Shaping a minibinder against a bacterial VOC domain

Our target is a bacterial VOC domain-containing protein, or possibly a single domain of it.

The target sequence is: MLDHVSLTVADLARAEHFYDAIFAALDVPKVGSDHADAWIGYGERSDADHPERSYFSVRLGPAPDDAPRRHYCFKASTRAAVDAFWQAGVTHGGFDLGAPGLRHYHASYYAAFLFDPDGNRIEAVCHRADAG

We start from this helical minibinder of 66 residues: QRVYSSAEMRRLMDEFHRQLRQSKAAGDEEAFARYVRENMSEFLEANGVDVSEFIERYLRYWDSLQ

Predicted complex (target, then binder):
């Protein structure tokens, strides 16, 4: 559905430290970084042979226009990956916004919520029933 | 319950990081802890975060910066 999304941060090195850790916990590869364009990316770039890929980019820039409920939610393959996402975030400059646990959206909605170091809201979710 | 806009959050985080950098450069963990208690307690408590636990966690993160 989404090919790519971006968010902006005030300090790219600080954001890289945080996002490297949380995406490693989610088993999401790093696409790369570009110091000239103040950019870092995670996921997989699409091309003609792989049009289904998607990636997430982090850029140096101002706060976005205000929508107080704006956030990005990443898929986790396991509940353990949601736990690891949260632990990596709170130990790498993020802020706890909701510890890992079941939510009331459906019976298997297992999620955690963070602020990144610049106050951007992020979430990871696993929809699978608990298998370990 | 407080809801912060993206711009308000950025301003809060900019000041927080300015204070952290200043306290780290001075080696003054108590100045950082005092800043958090005086300026962030309401925000942290509104989000269910224990202020003392937050300070301890962030100082461990501070030590992990290499």
């Amino acid at each position: 559905m989404l090919d790519h999304v971006s968010l902006t941060v005030a300090d790219l090195a600080r954001a890289e430290h945080f996002y490297d850790a949380i995406f490693a916990a989610l088993d999401v590869p790093k696409v790369g970084s570009d110091h000239a364009d103040a950019w870092i990316g995670y996921g997989e770039r699409s091309d003609a042979d792989h049009p289904e890929r998607s990636y997430f980019s982090v850029r140096l820039g101002p706060a976005p226009d205000d929508a107080p409920r704006r956030h990005y939610c990443f898929k986790a393959s396991t509940r353990a990956a949601v736990d690891a996402f949260w632990q990596a975030g709170v130990t790498h400059g993020g802020f706890d916004l909701g510890a890992p646990g079941l939510r009331h959206y459906h019976a298997s909605y297992y999620a955690a919520f963070l602020f990144d170091p610049d106050g951007n809201r992020i979430e990871a979710v696993c929809h699978r029933a608990d298998a370990g | 319950q407080r809801v912060y806009s993206s711009a308000e959050m950025r301003r809060l985080m900019d000041e927080f990081h300015r204070q952290l950098r200043q306290s780290k450069a001075a080696g003054d963990e108590e100045a950082f802890a005092r800043y958090v208690r005086e300026n962030m307690s309401e925000f942290l408590e509104a989000n269910g975060v224990d202020v003392s636990e937050f300070i301890e966690r962030y100082l461990r993160y501070w030590d992990s910066l290499q």

The site on the target spans a strand carrying Phe95, Asp96 and Leu97, the neighboring Phe115, a helix ending near Thr91, and the loop from Ala63 to Pro68. Every structure and binding effect here is a computed prediction, not a measurement, and may be mistaken. Each candidate makes its swaps in the binder and is compared with the working design, the best one so far.

Candidate 1 is p.Ser6Gly, and it brings a large predicted gain. In the binder's first helix, Ser6 rests against target Pro64 and hydrogen bonds through its backbone to Asp66. Gly6 instead makes a backbone-to-backbone bond with Asp65. Elsewhere, binder Asp14 gains a salt bridge to target Arg14, and binder Tyr58 and Gln66 bond to the target's backbone. Losing the side chain may let the whole binder settle more closely. This becomes the working design.

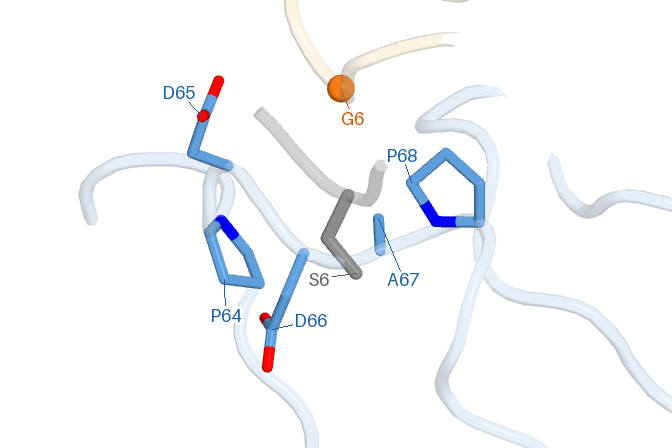
The p.Ser6Gly swap beside target Pro64 to Pro68, with the old side chain in gray, the new residue in orange and the target in blue. Only one of the repeated predictions is pictured each time, with dashes for its possible hydrogen bonds; the text goes by what most predictions agree on, which may be fewer bonds.

Candidate 2, p.Met13Arg, is computed to be strongly unfavorable. Met13, in the first helix, lies against target Phe95, Phe115, Pro117 and Gly119. With arginine, the binder can no longer be placed reliably. A charge is probably too costly to bury on so greasy a surface.

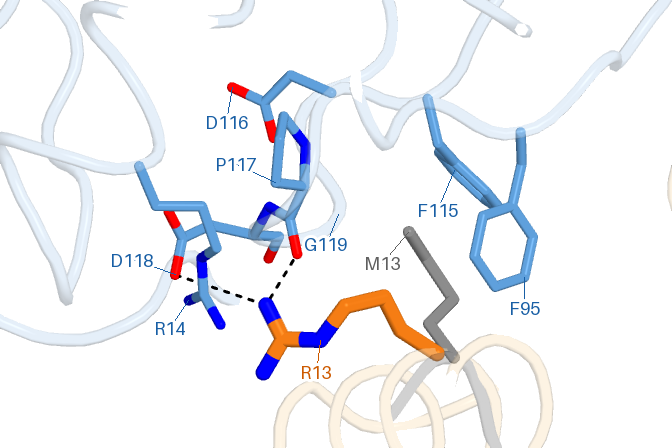
The p.Met13Arg swap near target Phe95, Phe115, Pro117 and Gly119.

Candidate 3 combines p.Arg10Met and p.Phe43Tyr, for a large predicted loss. In the first helix, Met10 keeps arginine's contact with target Ala63 but cannot donate its hydrogen bond to the Pro64 backbone. In the second, Tyr43 still meets target Phe115 but lets go of Phe95. Binder Gly6 and Met9 lose contacts too. This pair alone cannot tell us which swap is responsible.

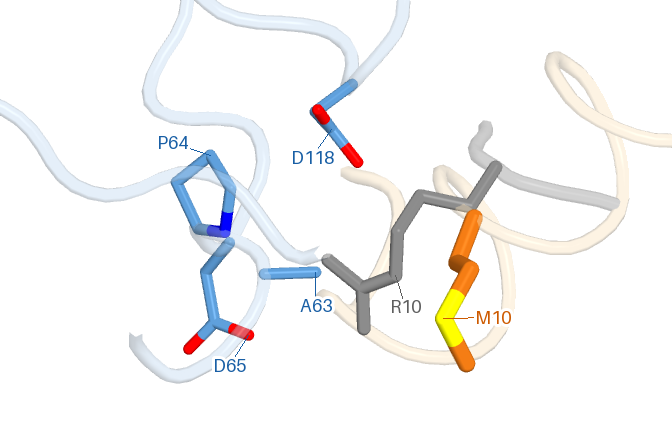
The p.Arg10Met swap near target Ala63, Pro64, Asp65 and Asp118.

Candidate 4, p.Leu65Glu, is far inferior by the score. Leu65, in the binder's tail, leans on target Thr91, whereas glutamate only grazes Thr91 and His92. A carboxylate likely prefers water, leaving this end of the binder less well seated.

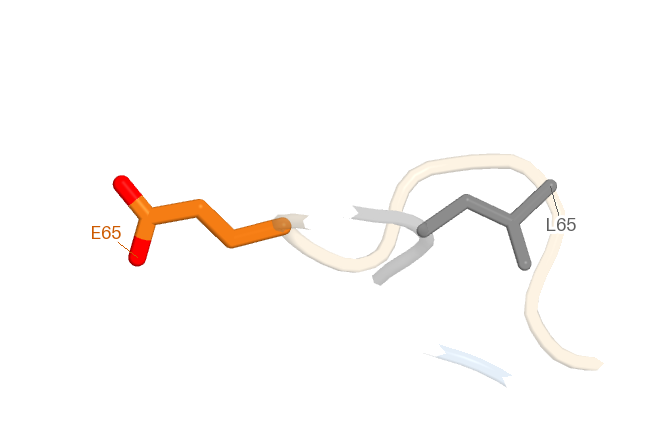
The p.Leu65Glu swap, with the old binder laid onto the new pose and no target residue near enough to draw.

In candidate 5, p.His17Arg is predicted to be neutral. His17, in the first helix, touches target Gly93 and bonds to its backbone. Arginine still touches Gly93 but bonds to the Pro117 backbone, and brings its positive charge up against target Arg14. The new contacts and the repulsion may cancel. We keep histidine.

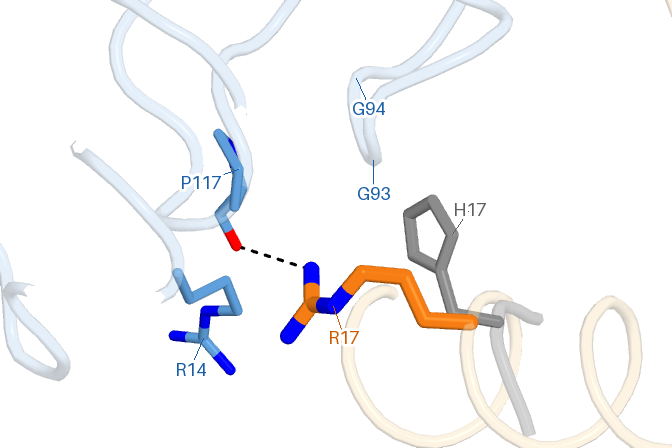
The p.His17Arg swap among target Arg14, Gly93, Gly94 and Pro117.

Candidate 6 carries p.Val49Tyr and is predicted to be strongly deleterious. Val49, in the loop after the second helix, touches target Leu97. Tyrosine keeps that contact, bonds to the Leu97 backbone and reaches Gly98. Yet binder Gly6 loses its bond to target Asp65, and binder Met9 leaves Pro68 and Gly119. The bulky ring may gain locally by levering the binder away elsewhere.

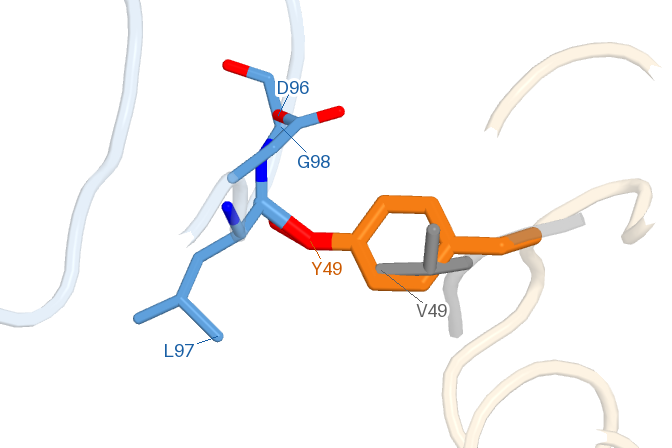
The p.Val49Tyr swap beside target Asp96, Leu97 and Gly98.

With p.Ser5Tyr, candidate 7 gives a predicted loss. Ser5, just before the first helix, only brushes target Asp65 and Pro68. Tyrosine settles against Pro68, but the binder shifts. Its Arg10 trades the bond to target Pro64 for contacts with Thr8, Val9 and Ala10, its Met9 leaves Pro68, and its Gly6 loses Asp65. The ring seems to displace more than it contributes.

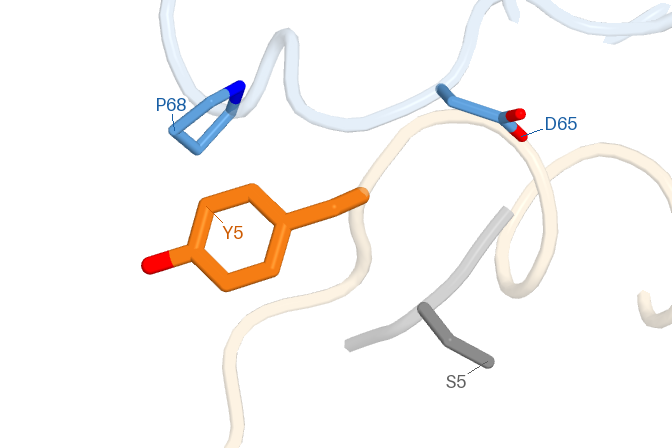
The p.Ser5Tyr swap near target Asp65 and Pro68.

Candidate 8 pairs p.Glu53Ala with p.Ser64Asp and is computed to be favorable. Both sit in the third helix. Position 53 has no lasting contact with the target either way, and position 64 touches target Thr91 before and after. The contacts do not explain the result, and neither swap can take the credit alone. Both enter the working design.

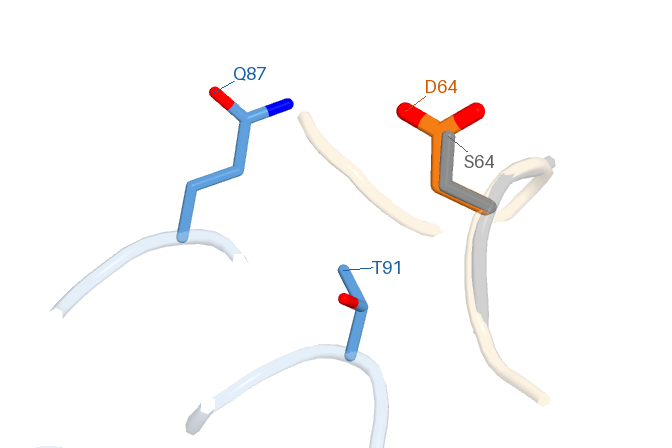
The p.Ser64Asp swap near target Gln87 and Thr91.

Candidate 9, p.Phe54Leu, is inferior by the score. From the third helix, Phe54 covers target Phe95 and Asp96, while leucine reaches only Phe95. Greasiness alone appears insufficient here, and the breadth of the ring probably matters.

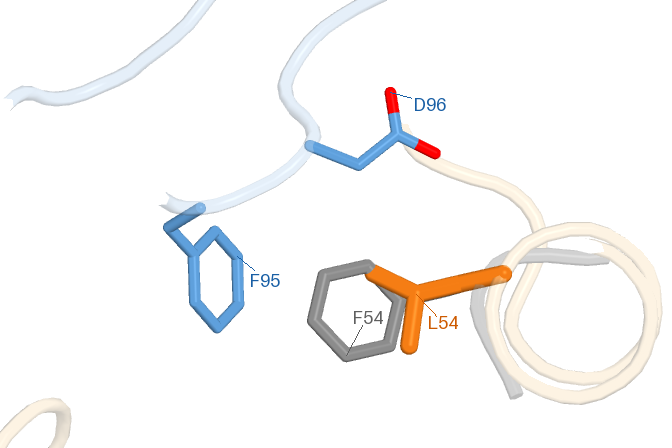
The p.Phe54Leu swap beside target Phe95 and Asp96.

Candidate 10 takes p.Phe43Tyr by itself, and the result is a large predicted loss. Phe43 spans target Phe95 and Phe115. This time tyrosine keeps only Phe95, and binder Asn47 comes away from target Leu97. The added hydroxyl likely fits poorly in this nonpolar spot. This swap could account for candidate 3, though that does not clear p.Arg10Met.

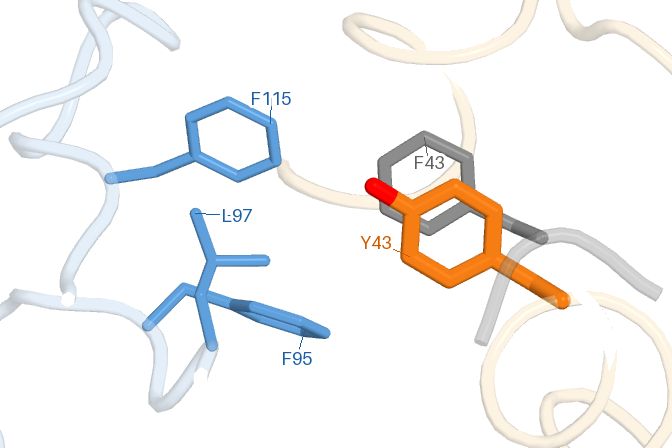
The p.Phe43Tyr swap among target Phe95, Leu97 and Phe115.

For candidate 11, p.Arg10Glu is computed to be strongly unfavorable. Arg10 lies against target Ala63, which glutamate hardly reaches. Binder Met9 also slips off target Gly119, and binder Gln66 off Thr91. With target Asp65 and Asp118 nearby, a positive side chain plausibly suits this neighborhood better than a negative one.

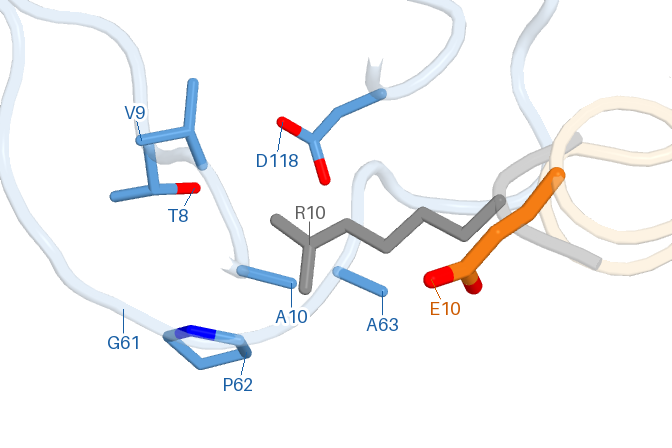
The p.Arg10Glu swap near target Ala63, Asp118 and Thr8 to Ala10.

Candidate 12, p.Phe16Val, comes out far inferior by the score. Phe16 reaches from the first helix to target Phe95, and with valine no dependable binding arrangement emerges. The short, branched side chain probably leaves a gap, and it is also less suited to a helix.

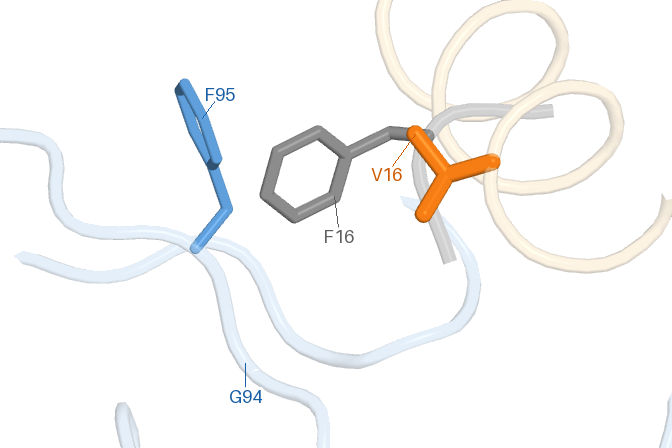
The p.Phe16Val swap beside target Gly94 and Phe95.

In candidate 13, p.Leu44Pro is predicted to be severely deleterious. Leu44, in the second helix, also touches target Phe95. With proline, the binder's position becomes uncertain. Proline has no backbone hydrogen to donate, so it may distort the helix as well as remove leucine's nonpolar surface.

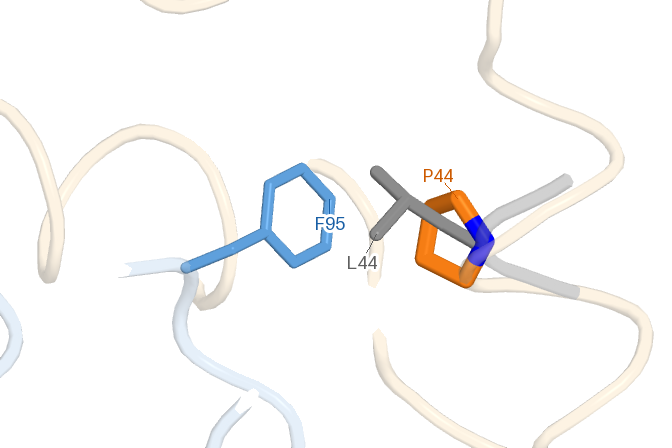
The p.Leu44Pro swap near target Phe95, with the variant laid onto the earlier design's pose.

Candidate 14 is p.Gly6Trp, a large predicted loss. Tryptophan touches target Ala63, Asp65, Ala67, Asp118 and Gly119, but glycine's backbone bond to Asp65 is gone. Taken with the original serine, this suggests that close backbone approach is worth more here than side-chain contact.

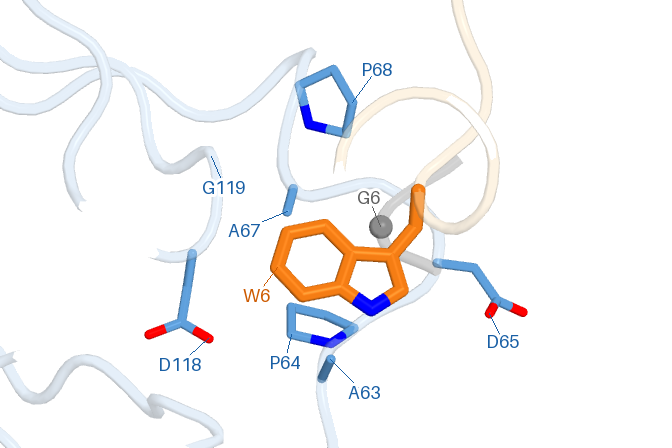
The p.Gly6Trp swap among target Ala63, Asp65, Ala67, Asp118 and Gly119.

Candidate 15, p.Met13Leu, is predicted to be beneficial. Leucine keeps methionine's contacts with target Phe95 and Phe115 while giving up Pro117 and Gly119. It is nonpolar, unlike the arginine we saw here, and less flexible than methionine, so it may sit against the two rings at a lower cost. It joins the working design.

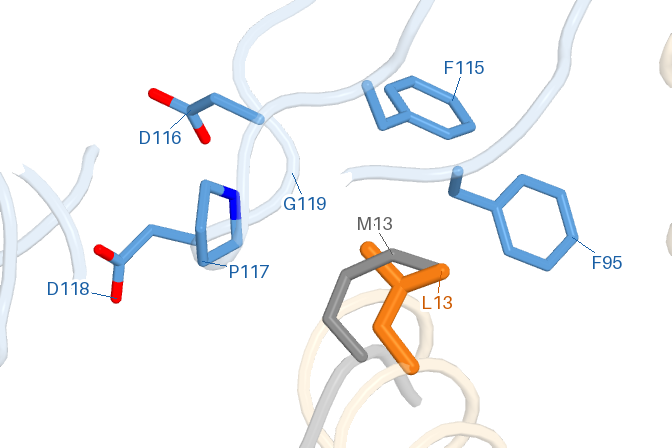
The p.Met13Leu swap near target Phe95, Phe115, Pro117 and Gly119.

Candidate 16, p.Tyr58Gln, is computed to be unfavorable. In the third helix, Tyr58 rests against target Val90 and Asp96 and bonds to the backbones of Gly94 and Asp96. Glutamine only skims Asp96. Other contacts rearrange: binder Asn47 gains a bond to target Arg121, while binder Gly6 loses its bond to Asp65. A flexible amide apparently cannot replace a ring that both fills space and positions a hydroxyl.

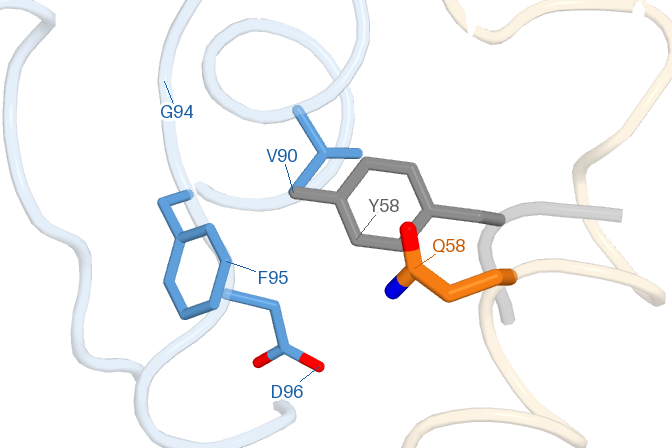
The p.Tyr58Gln swap near target Val90, Gly94, Phe95 and Asp96.

The best design overall is candidate 15, carrying p.Ser6Gly, p.Met13Leu, p.Glu53Ala and p.Ser64Asp. It is far superior to the start by the score, and its interface is predicted with confidence.

Its sequence is: QRVYSGAEMRRLLDEFHRQLRQSKAAGDEEAFARYVRENMSEFLEANGVDVSAFIERYLRYWDDLQ

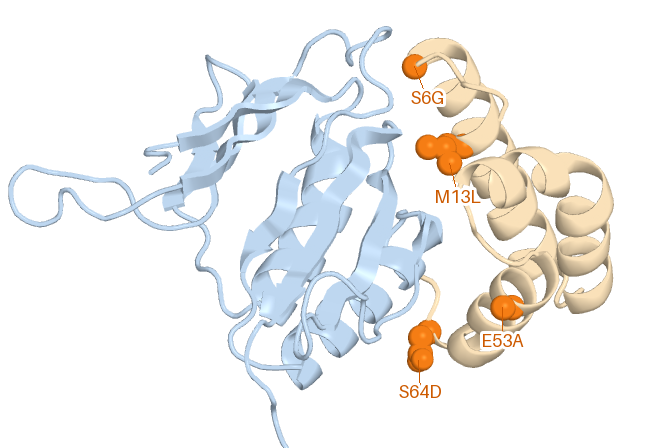
The whole final complex, with the target in pale blue, the binder in pale orange and the side chains that differ from the start as orange spheres.

So what does this target want? The predictions favor a nonpolar cluster around target Phe95, made of binder Leu13, Phe16, Met40, Phe43, Leu44 and Phe54, with Met9, Leu13 and Phe43 covering target Phe115. Within it, they prefer leucine at 13 and 44 and phenylalanine at 16, 43 and 54.

Around that center, they favor glycine at binder position 6 for a backbone bond to target Asp65, and arginine at 10, which forms a salt bridge with that same aspartate in the final model. They also favor tyrosine at 58 to bond with the target's backbone, and leucine at 65 against target Thr91. Position 17 accepts histidine or arginine. Binder Asp14 and Arg57 make modelled salt bridges with target Arg14 and Asp96, though no swap tests them.

The predictions disfavor a charge or an added hydroxyl in the nonpolar cluster, shrinking its rings, proline at 44, glutamate at 10 or 65, and bulky aromatics at 5, 6 or 49. On this surface, they reward an added contact less than they reward keeping the whole binder well seated.